# Edits to a nanobody against a YopX family protein

The target was a YopX family protein from Campylobacter concisus.

Target sequence: MRPLKYRAYIKEYDKIIDVDRLGLNWDGSVQEIIVSEKELEGKDEWTDFQAGQFVLMELTNYLDDNENEIYSGQIIECGVKDNVKVFQGFKAVVVWGNTYKTYGIEHPTEGFCPLWHLCGFKIIGSIYQDKELLNG

Starting nanobody, numbered sequentially rather than by an antibody scheme: QLQLVESGGGLVQAGGSMRLSCAASRNVDFEYVGWHRQAPGKQRELVAKILFDDITYADSVKGRFTISRDNTKNTVYLQMNSLKVEDTAVYYCAALILAELELYWGQGTQVTVSS

The two are predicted to dock like this:
């Protein structure tokens, strides 16, 4: 079984940090996260954030070309899709495709493309910190 | 689950105007949302998008179409003016809900421009 891993964009700090623990509501939604303050303020302490203060970024179980784990909300530069070069160099945010029930990217002419169709990824940023990468 | 429902499509004469609406079934912030279209025999194409404060249009619709949103009504609009026969397509709204990192599509609304 692959591990379940999360990072979180913390709105107050404008930072993305590894999540140590999740607190779930009865309905399965995430109410609370616990993170190490070392990544926030350089302290060997823990702090919590409540729903509305963060956005969860889920491990996709795919790797970029440098073997870095890809999380939802990251911006990738794409490689070739099944020998179709239209994706080469295309920059997109990694999202959950609710219709397709998988992680992928949205292309303006090819539609939603699951990550397993692509190769040659590079992580280049996140939608929360680097949105300008999607405009240019 | 979030549903996006397009409305406002139909038949219009060339040179006319039409406004499309895309309503969300729940309260959402439309921070990354767009209109796409697919004409018969053609690939789907982006028509207009909002990404935070930035608005982008396809060259074929610049100056004629305007995307806007009203978050109090959970609705995104596409105002289409000076319509041409080549604007005939099924129009779809799509939203990436950034609080969830989930992409949603509507089922589309037909726009037919007659000469």
């Amino acid at each position: 079984m692959r591990p379940l891993k999360y990072r979180a964009y913390i709105k107050e700090y404008d930072k993305i940090i590894d999540v140590d623990r999740l607190g779930l509501n009865w309905d399965g939604s995430v109410q609370e996260i616990i993170v190490s303050e070392k990544e926030l303020e350089g302290k060997d302490e823990w702090t919590d954030f409540q729903a509305g203060q963060f956005v969860l970024m889920e491990l996709t179980n795919y790797l970029d070309d440098n073997e870095n784990e890809i999380y939802s909300g990251q911006i990738i530069e794409c490689g070739v899709k099944d020998n179709v070069k239209v994706f080469q160099g295309f920059k997109a945010v990694v999202v959950w495709g609710n219709t397709y029930k998988t992680y992928g990217i949205e292309h303006p002419t090819e539609g939603f493309c699951p990550l397993w169709h692509l190769c040659g990824f590079k992580i280049i940023g996140s939608i929360y910190q680097d949105k300008e990468l999607l405009n240019g | 689950q979030l549903q996006l429902v397009e409305s406002g499509g139909g038949l219009v004469q060339a040179g006319g105007s039409m406004r499309l609406s895309c309503a969300a079934s729940r309260n959402v912030d439309f921070e990354y949302v767009g209109w796409h279209r697919q004409a018969p025999g053609k690939q789907r194409e982006l028509v207009a998008k909002i990404l935070f404060d930035d608005i982008t249009y396809a060259d074929s619709v610049k100056g004629r179409f305007t995307i806007s949103r009203d978050n109090t009504k959970n609705t995104v609009y596409l105002q289409m003016n000076s319509l041409k026969v080549e604007d005939t397509a099924v129009y779809y709204c799509a939203a990436l809900i950034l609080a969830e990192l989930e992409l949603y599509w509507g089922q589309g609304t037909q726009v037919t421009v007659s000469s």

All structures and changes in binding described here were predicted by computer, not measured at the bench.

## Round 1: L to F at position 98

Changing L to F at position 98, in the binder's CDR3 loop, was predicted to impair binding. L98 had made a backbone hydrogen bond to target Y128. Phenylalanine has the same backbone groups, so its larger, rigid side chain was the likely problem, although the variant gave no reliable pose to inspect. The starting design remained the parent.

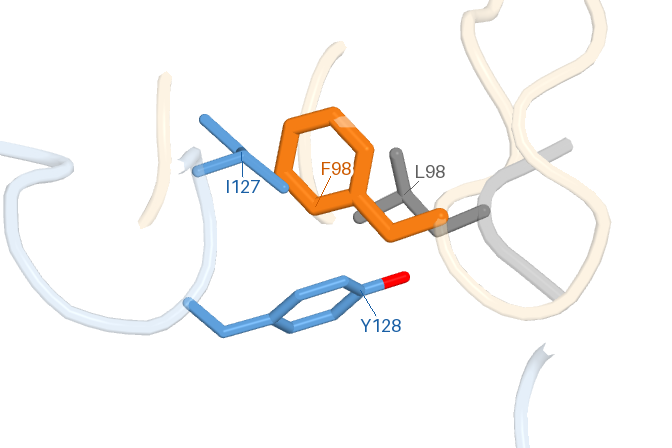
The L to F edit at position 98, with the old side chain in gray, the new one in orange, and target I127 and Y128 in blue. Here and below, any dashes link polar atoms that lie close in one sampled model; the description keeps to bonds found in a majority of the models.

## Round 2: A to S at position 99

Predicted affinity was higher after A to S at position 99. Both residues only grazed target V55, so their own contacts did not explain the gain. The neighbouring binder residue L98, however, now rested against target I127, perhaps through a small adjustment of CDR3. This variant became the parent.

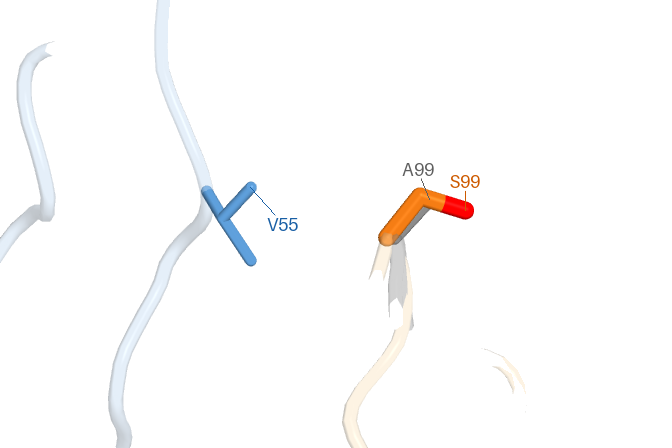
The A to S edit at position 99, beside target V55.

## Round 3: L to Y at position 51, S to F at 99, E to Y at 102

Together, L to Y at position 51, S to F at 99 and E to Y at 102 were expected to reduce affinity sharply. In the parent, L51 of CDR2 lay against target L134, S99 brushed target V55, and E102 touched target W96 while hydrogen bonding to target N98. The new rings may have crowded these sites, but no single edit could be blamed.

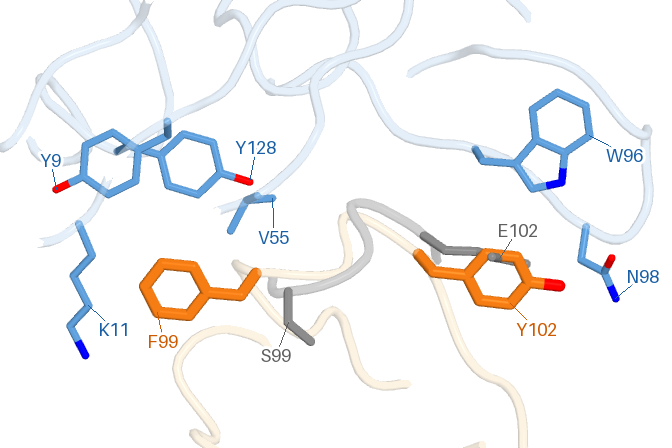
The edits E to Y at position 102 and S to F at 99, with target residues including V55, W96 and N98.

## Round 4: Y to V at position 32

In CDR1, Y to V at position 32 gave a much lower predicted affinity. The parent's tyrosine had reached target L134. Valine is hydrophobic but far shorter, and probably could not span the same distance.

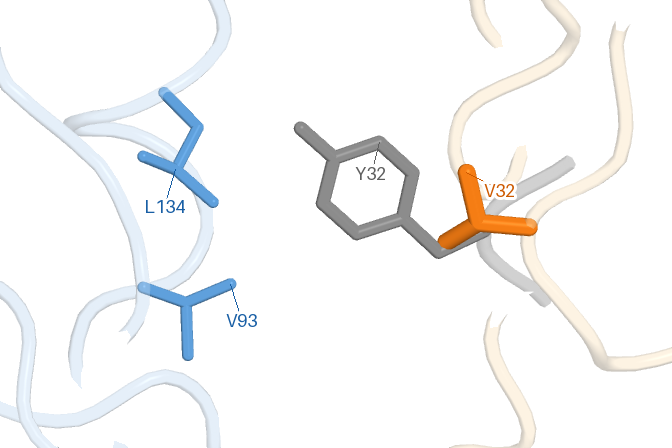
The Y to V edit at position 32, near target V93 and L134.

## Round 5: L to G at position 101

The edit L to G at position 101 was predicted to impair binding severely. This CDR3 leucine had nestled among target V55, M57, S72, G73 and Y128, with its backbone hydrogen bonded to that of target W96. Glycine presumably left this largely nonpolar patch uncovered, and may also have loosened the paired backbone.

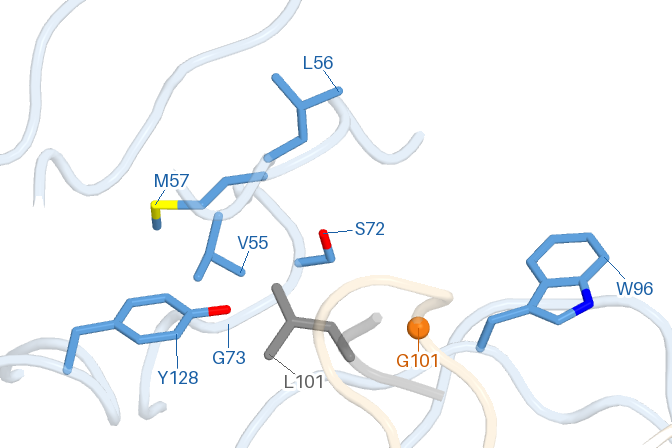
The L to G edit at position 101, among target residues including V55, M57, W96 and Y128.

## Round 6: E to Q at position 102

With E to Q at position 102, predicted affinity was lower. Glutamine, similar in shape but uncharged, kept both the contact with target W96 and the hydrogen bond to target N98. The visible loss was next door, where binder Y104 no longer touched target N98, and this may have contributed.

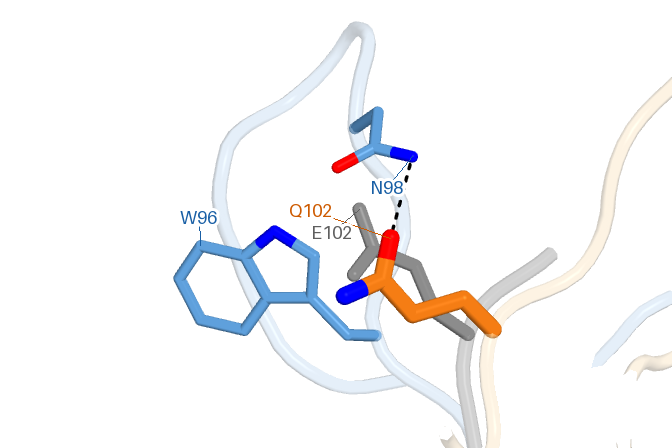
The E to Q edit at position 102, with target W96 and N98.

## Round 7: L to P at position 103

Changing L to P at position 103 was expected to reduce affinity greatly. The backbone of L103 had hydrogen bonded to target W96 and N98, and the residue also leaned on target E106. Proline lacks an amide hydrogen and restricts the chain, so it probably disrupted the pairing of CDR3 with the target strand.

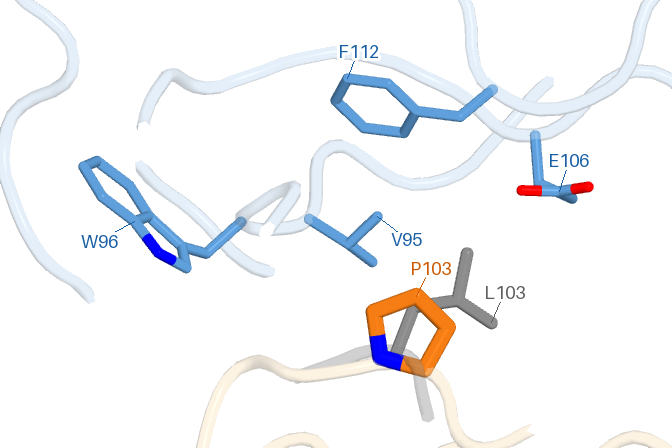
The L to P edit at position 103, with target V95, W96, E106 and F112.

## Round 8: D to E at position 54, L to G at 101, E to Q at 102

Predicted affinity was far lower when D to E at position 54 accompanied L to G at 101 and E to Q at 102. D54, in CDR2, had touched and hydrogen bonded to target N135. The other two edits had each been unfavorable alone, and losing the leucine's packing could have accounted for the result, so the effect of lengthening D54 stayed unknown.

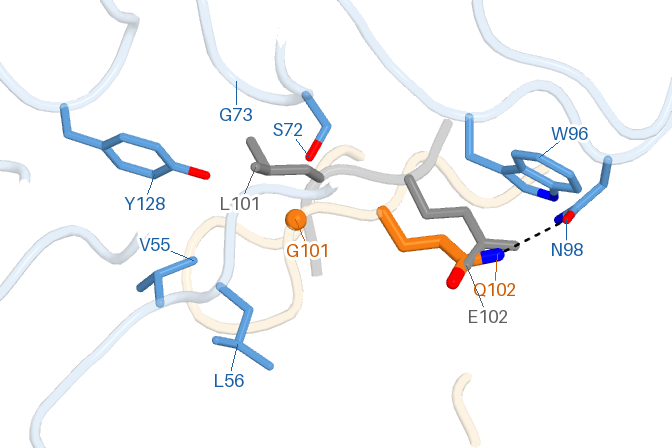
The edits L to G at position 101 and E to Q at 102, with target residues including V55, W96, N98 and Y128.

## Round 9: D to Q at position 54, L to W at 98, L to N at 101

The combination of D to Q at position 54, L to W at 98 and L to N at 101 was predicted to impair binding heavily. It altered the partner of target N135, put a bulky ring where leucine had met target I127, and placed a polar amide at the patch around target V55 and M57. Any of these might have been costly, and no dependable structure emerged to distinguish them.

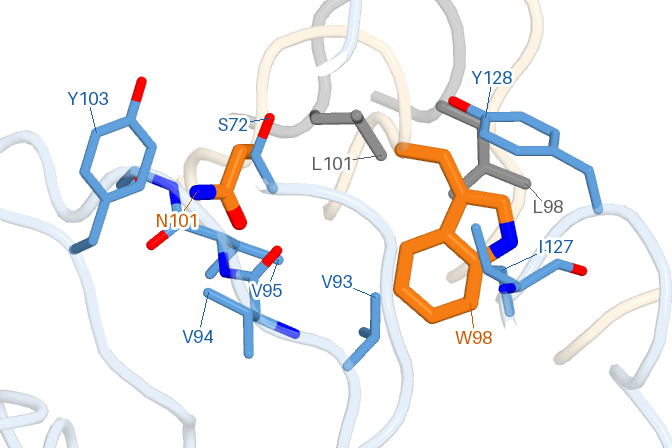
The edits L to N at position 101 and L to W at 98, laid onto the parent's pose, with target residues including S72, W96, I127 and Y128.

## Round 10: L to A at position 103

A much lower predicted affinity followed L to A at position 103. Unlike proline, alanine could in principle have kept the backbone hydrogen bonds to target W96 and N98. The result suggested that side-chain bulk mattered too, perhaps by covering the surface near target E106 and steadying the pairing.

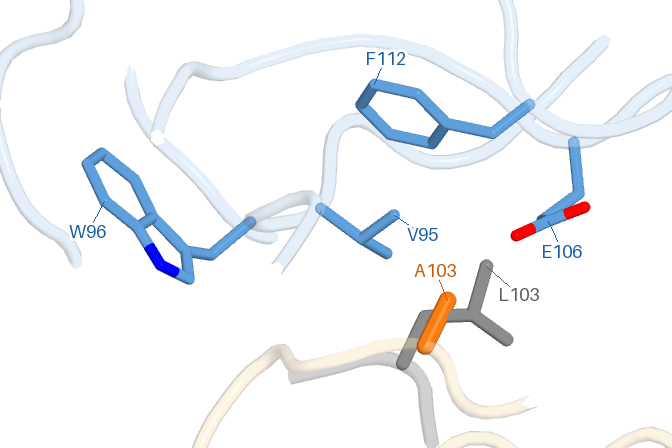
The L to A edit at position 103, near target V95, W96, E106 and F112.

## Round 11: L to Y at position 96

The CDR3 edit L to Y at position 96 was expected to reduce affinity substantially. L96 had sat against target V95, a natural match between aliphatic side chains. The longer tyrosine, with its polar tip, may not have fitted that space.

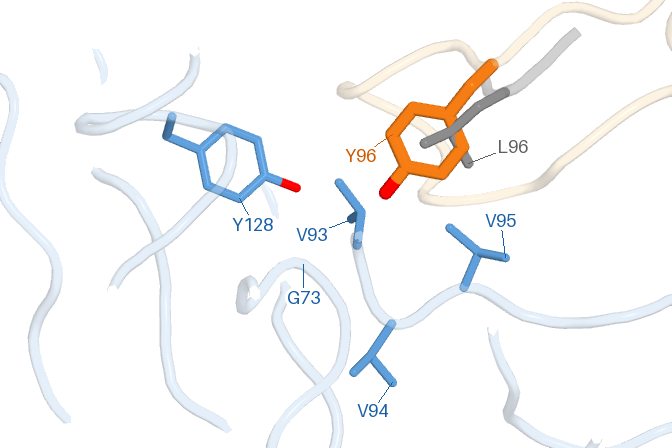
The L to Y edit at position 96, with target residues including V93, V95 and Y128.

## Round 12: Y to Q at position 104

After Y to Q at position 104, predicted affinity was far lower. The tyrosine, at the end of CDR3, had lain against target N98. A flat ring offers an amide a broad surface, which flexible glutamine probably could not replace.

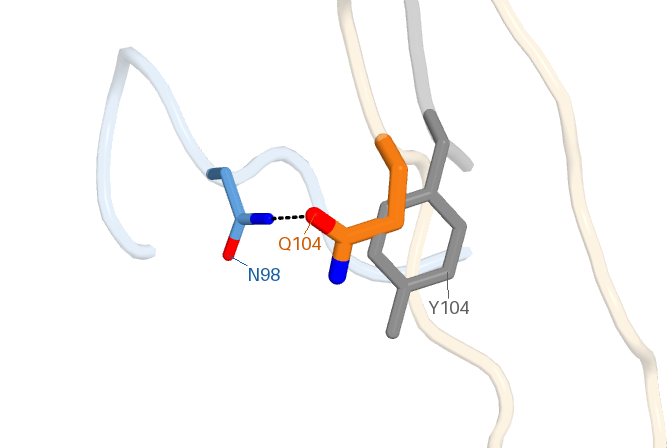
The Y to Q edit at position 104, beside target N98.

## Round 13: L to F at position 98

Made this time in the parent carrying S99, L to F at position 98 was predicted to impair binding severely. Here L98 had contacted target I127 as well as bonding through its backbone to target Y128. Phenylalanine was thus disfavored in both backgrounds, which pointed to a poor fit for the ring despite its hydrophobicity.

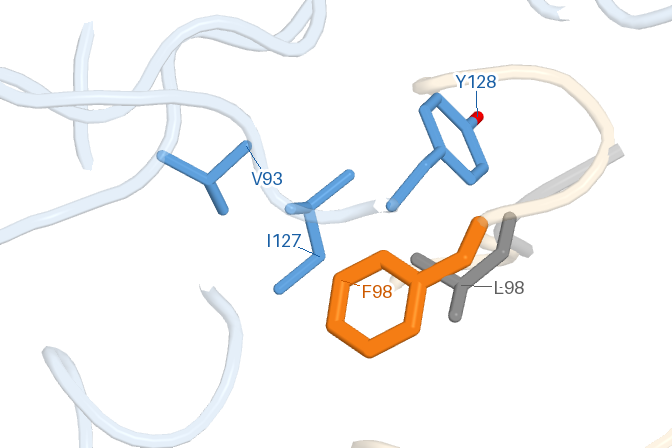
The L to F edit at position 98, with target V93, I127 and Y128.

## Round 14: L to I at position 101

The edit L to I at position 101 was expected to reduce affinity. Isoleucine retained the leucine's contacts and added target V95, but binder L98 lost touch with target I127. Branching closer to the backbone may have shifted the loop, so that a contact gained in one place cost another nearby. The round 2 design was still the parent.

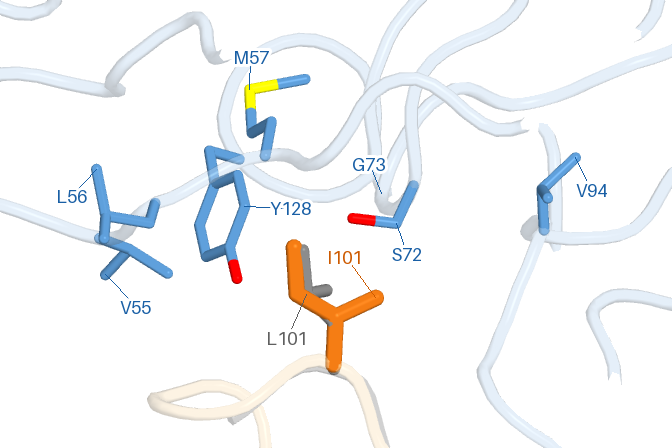
The L to I edit at position 101, among target residues including V55, M57, S72 and Y128.

## Round 15: L to Q at position 51, E to I at 102, L to Y at 103

Together, L to Q at position 51, E to I at 102 and L to Y at 103 were predicted to improve binding. Q51 traded packing against target L134 for a hydrogen bond to its backbone. I102 kept the contact with target W96 and lay against target N98, in place of the glutamate's hydrogen bond. Y103 still touched target E106 and paired backbone to backbone with both W96 and N98 of the target.

In the binder's framework, L46 gained packing and a backbone hydrogen bond with target P108, while W105 parted from target E106. Closer pairing along the target strand was a plausible cause of the gain, though this round alone could not apportion credit. All three edits passed into the new parent.

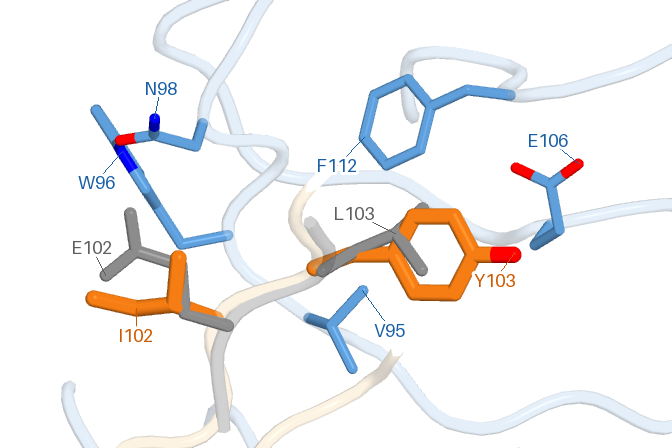
The edits L to Y at position 103 and E to I at 102, with target V95, W96, N98, E106 and F112.

## Round 16: Q to L at position 51

Changing Q to L at position 51 was expected to enhance affinity, and the edit was kept. Leucine gave up the hydrogen bond and again rested on target L134, while binder Y32 gained contact with target V93 and binder D54 with target N135. Nonpolar packing apparently suited this helical leucine better than a polar bond to its backbone. The result also implied that the previous gain came from the edits at 102 and 103, singly or jointly.

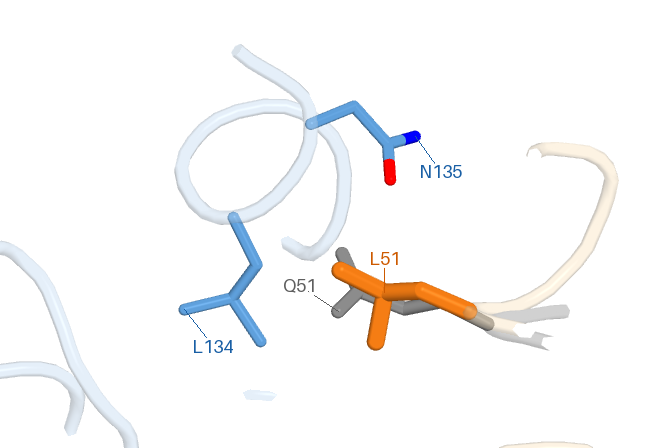
The Q to L edit at position 51, beside target L134 and N135.

## The resulting design

The round 16 variant ranked best overall, differing from the start by A to S at position 99, E to I at 102 and L to Y at 103. Its predicted affinity was far higher than the starting design's, and its interface was modelled with moderate confidence.

Final sequence: QLQLVESGGGLVQAGGSMRLSCAASRNVDFEYVGWHRQAPGKQRELVAKILFDDITYADSVKGRFTISRDNTKNTVYLQMNSLKVEDTAVYYCAALILSELIYYWGQGTQVTVSS

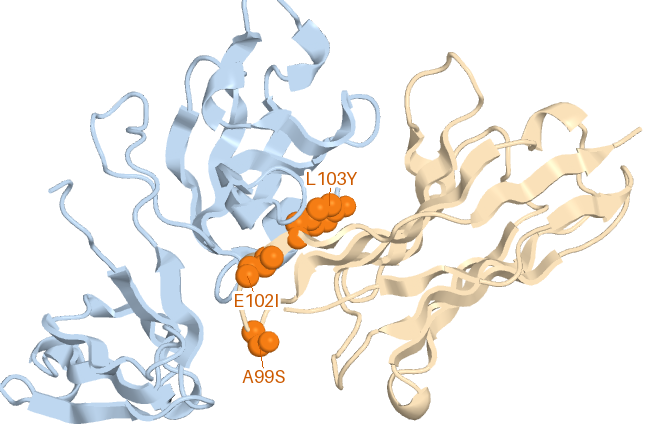
The whole final complex, with the target in pale blue, the binder in pale orange and the side chains that differ from the start as orange spheres.

## What this target wanted from a binder

The predictions favored a CDR3 whose backbone, at positions 101 and 103, paired with target W96 and N98, supported by well-fitting side chains. Leucine was preferred at 101 for the patch around target V55, M57 and Y128, even over isoleucine. It was also preferred to the aromatic residues tried at 96 and 98, facing target V95 and I127. Serine at 99, isoleucine at 102 together with tyrosine at 103, and tyrosine at 104 completed the favored loop.

Outside CDR3, the predictions favored tyrosine at 32 and leucine at 51. Binder F52 against target I127 and K131, binder D54 against target N135, and framework Q43 and L46 against target T109 and P108 also formed part of the modelled interface, though none was edited on its own.

The changes to avoid, on these predictions, were trimming the side chains at 32, 101 or 103, putting proline at 103, exchanging the ring at 104 for an amide, and forcing rings into 96 or 98.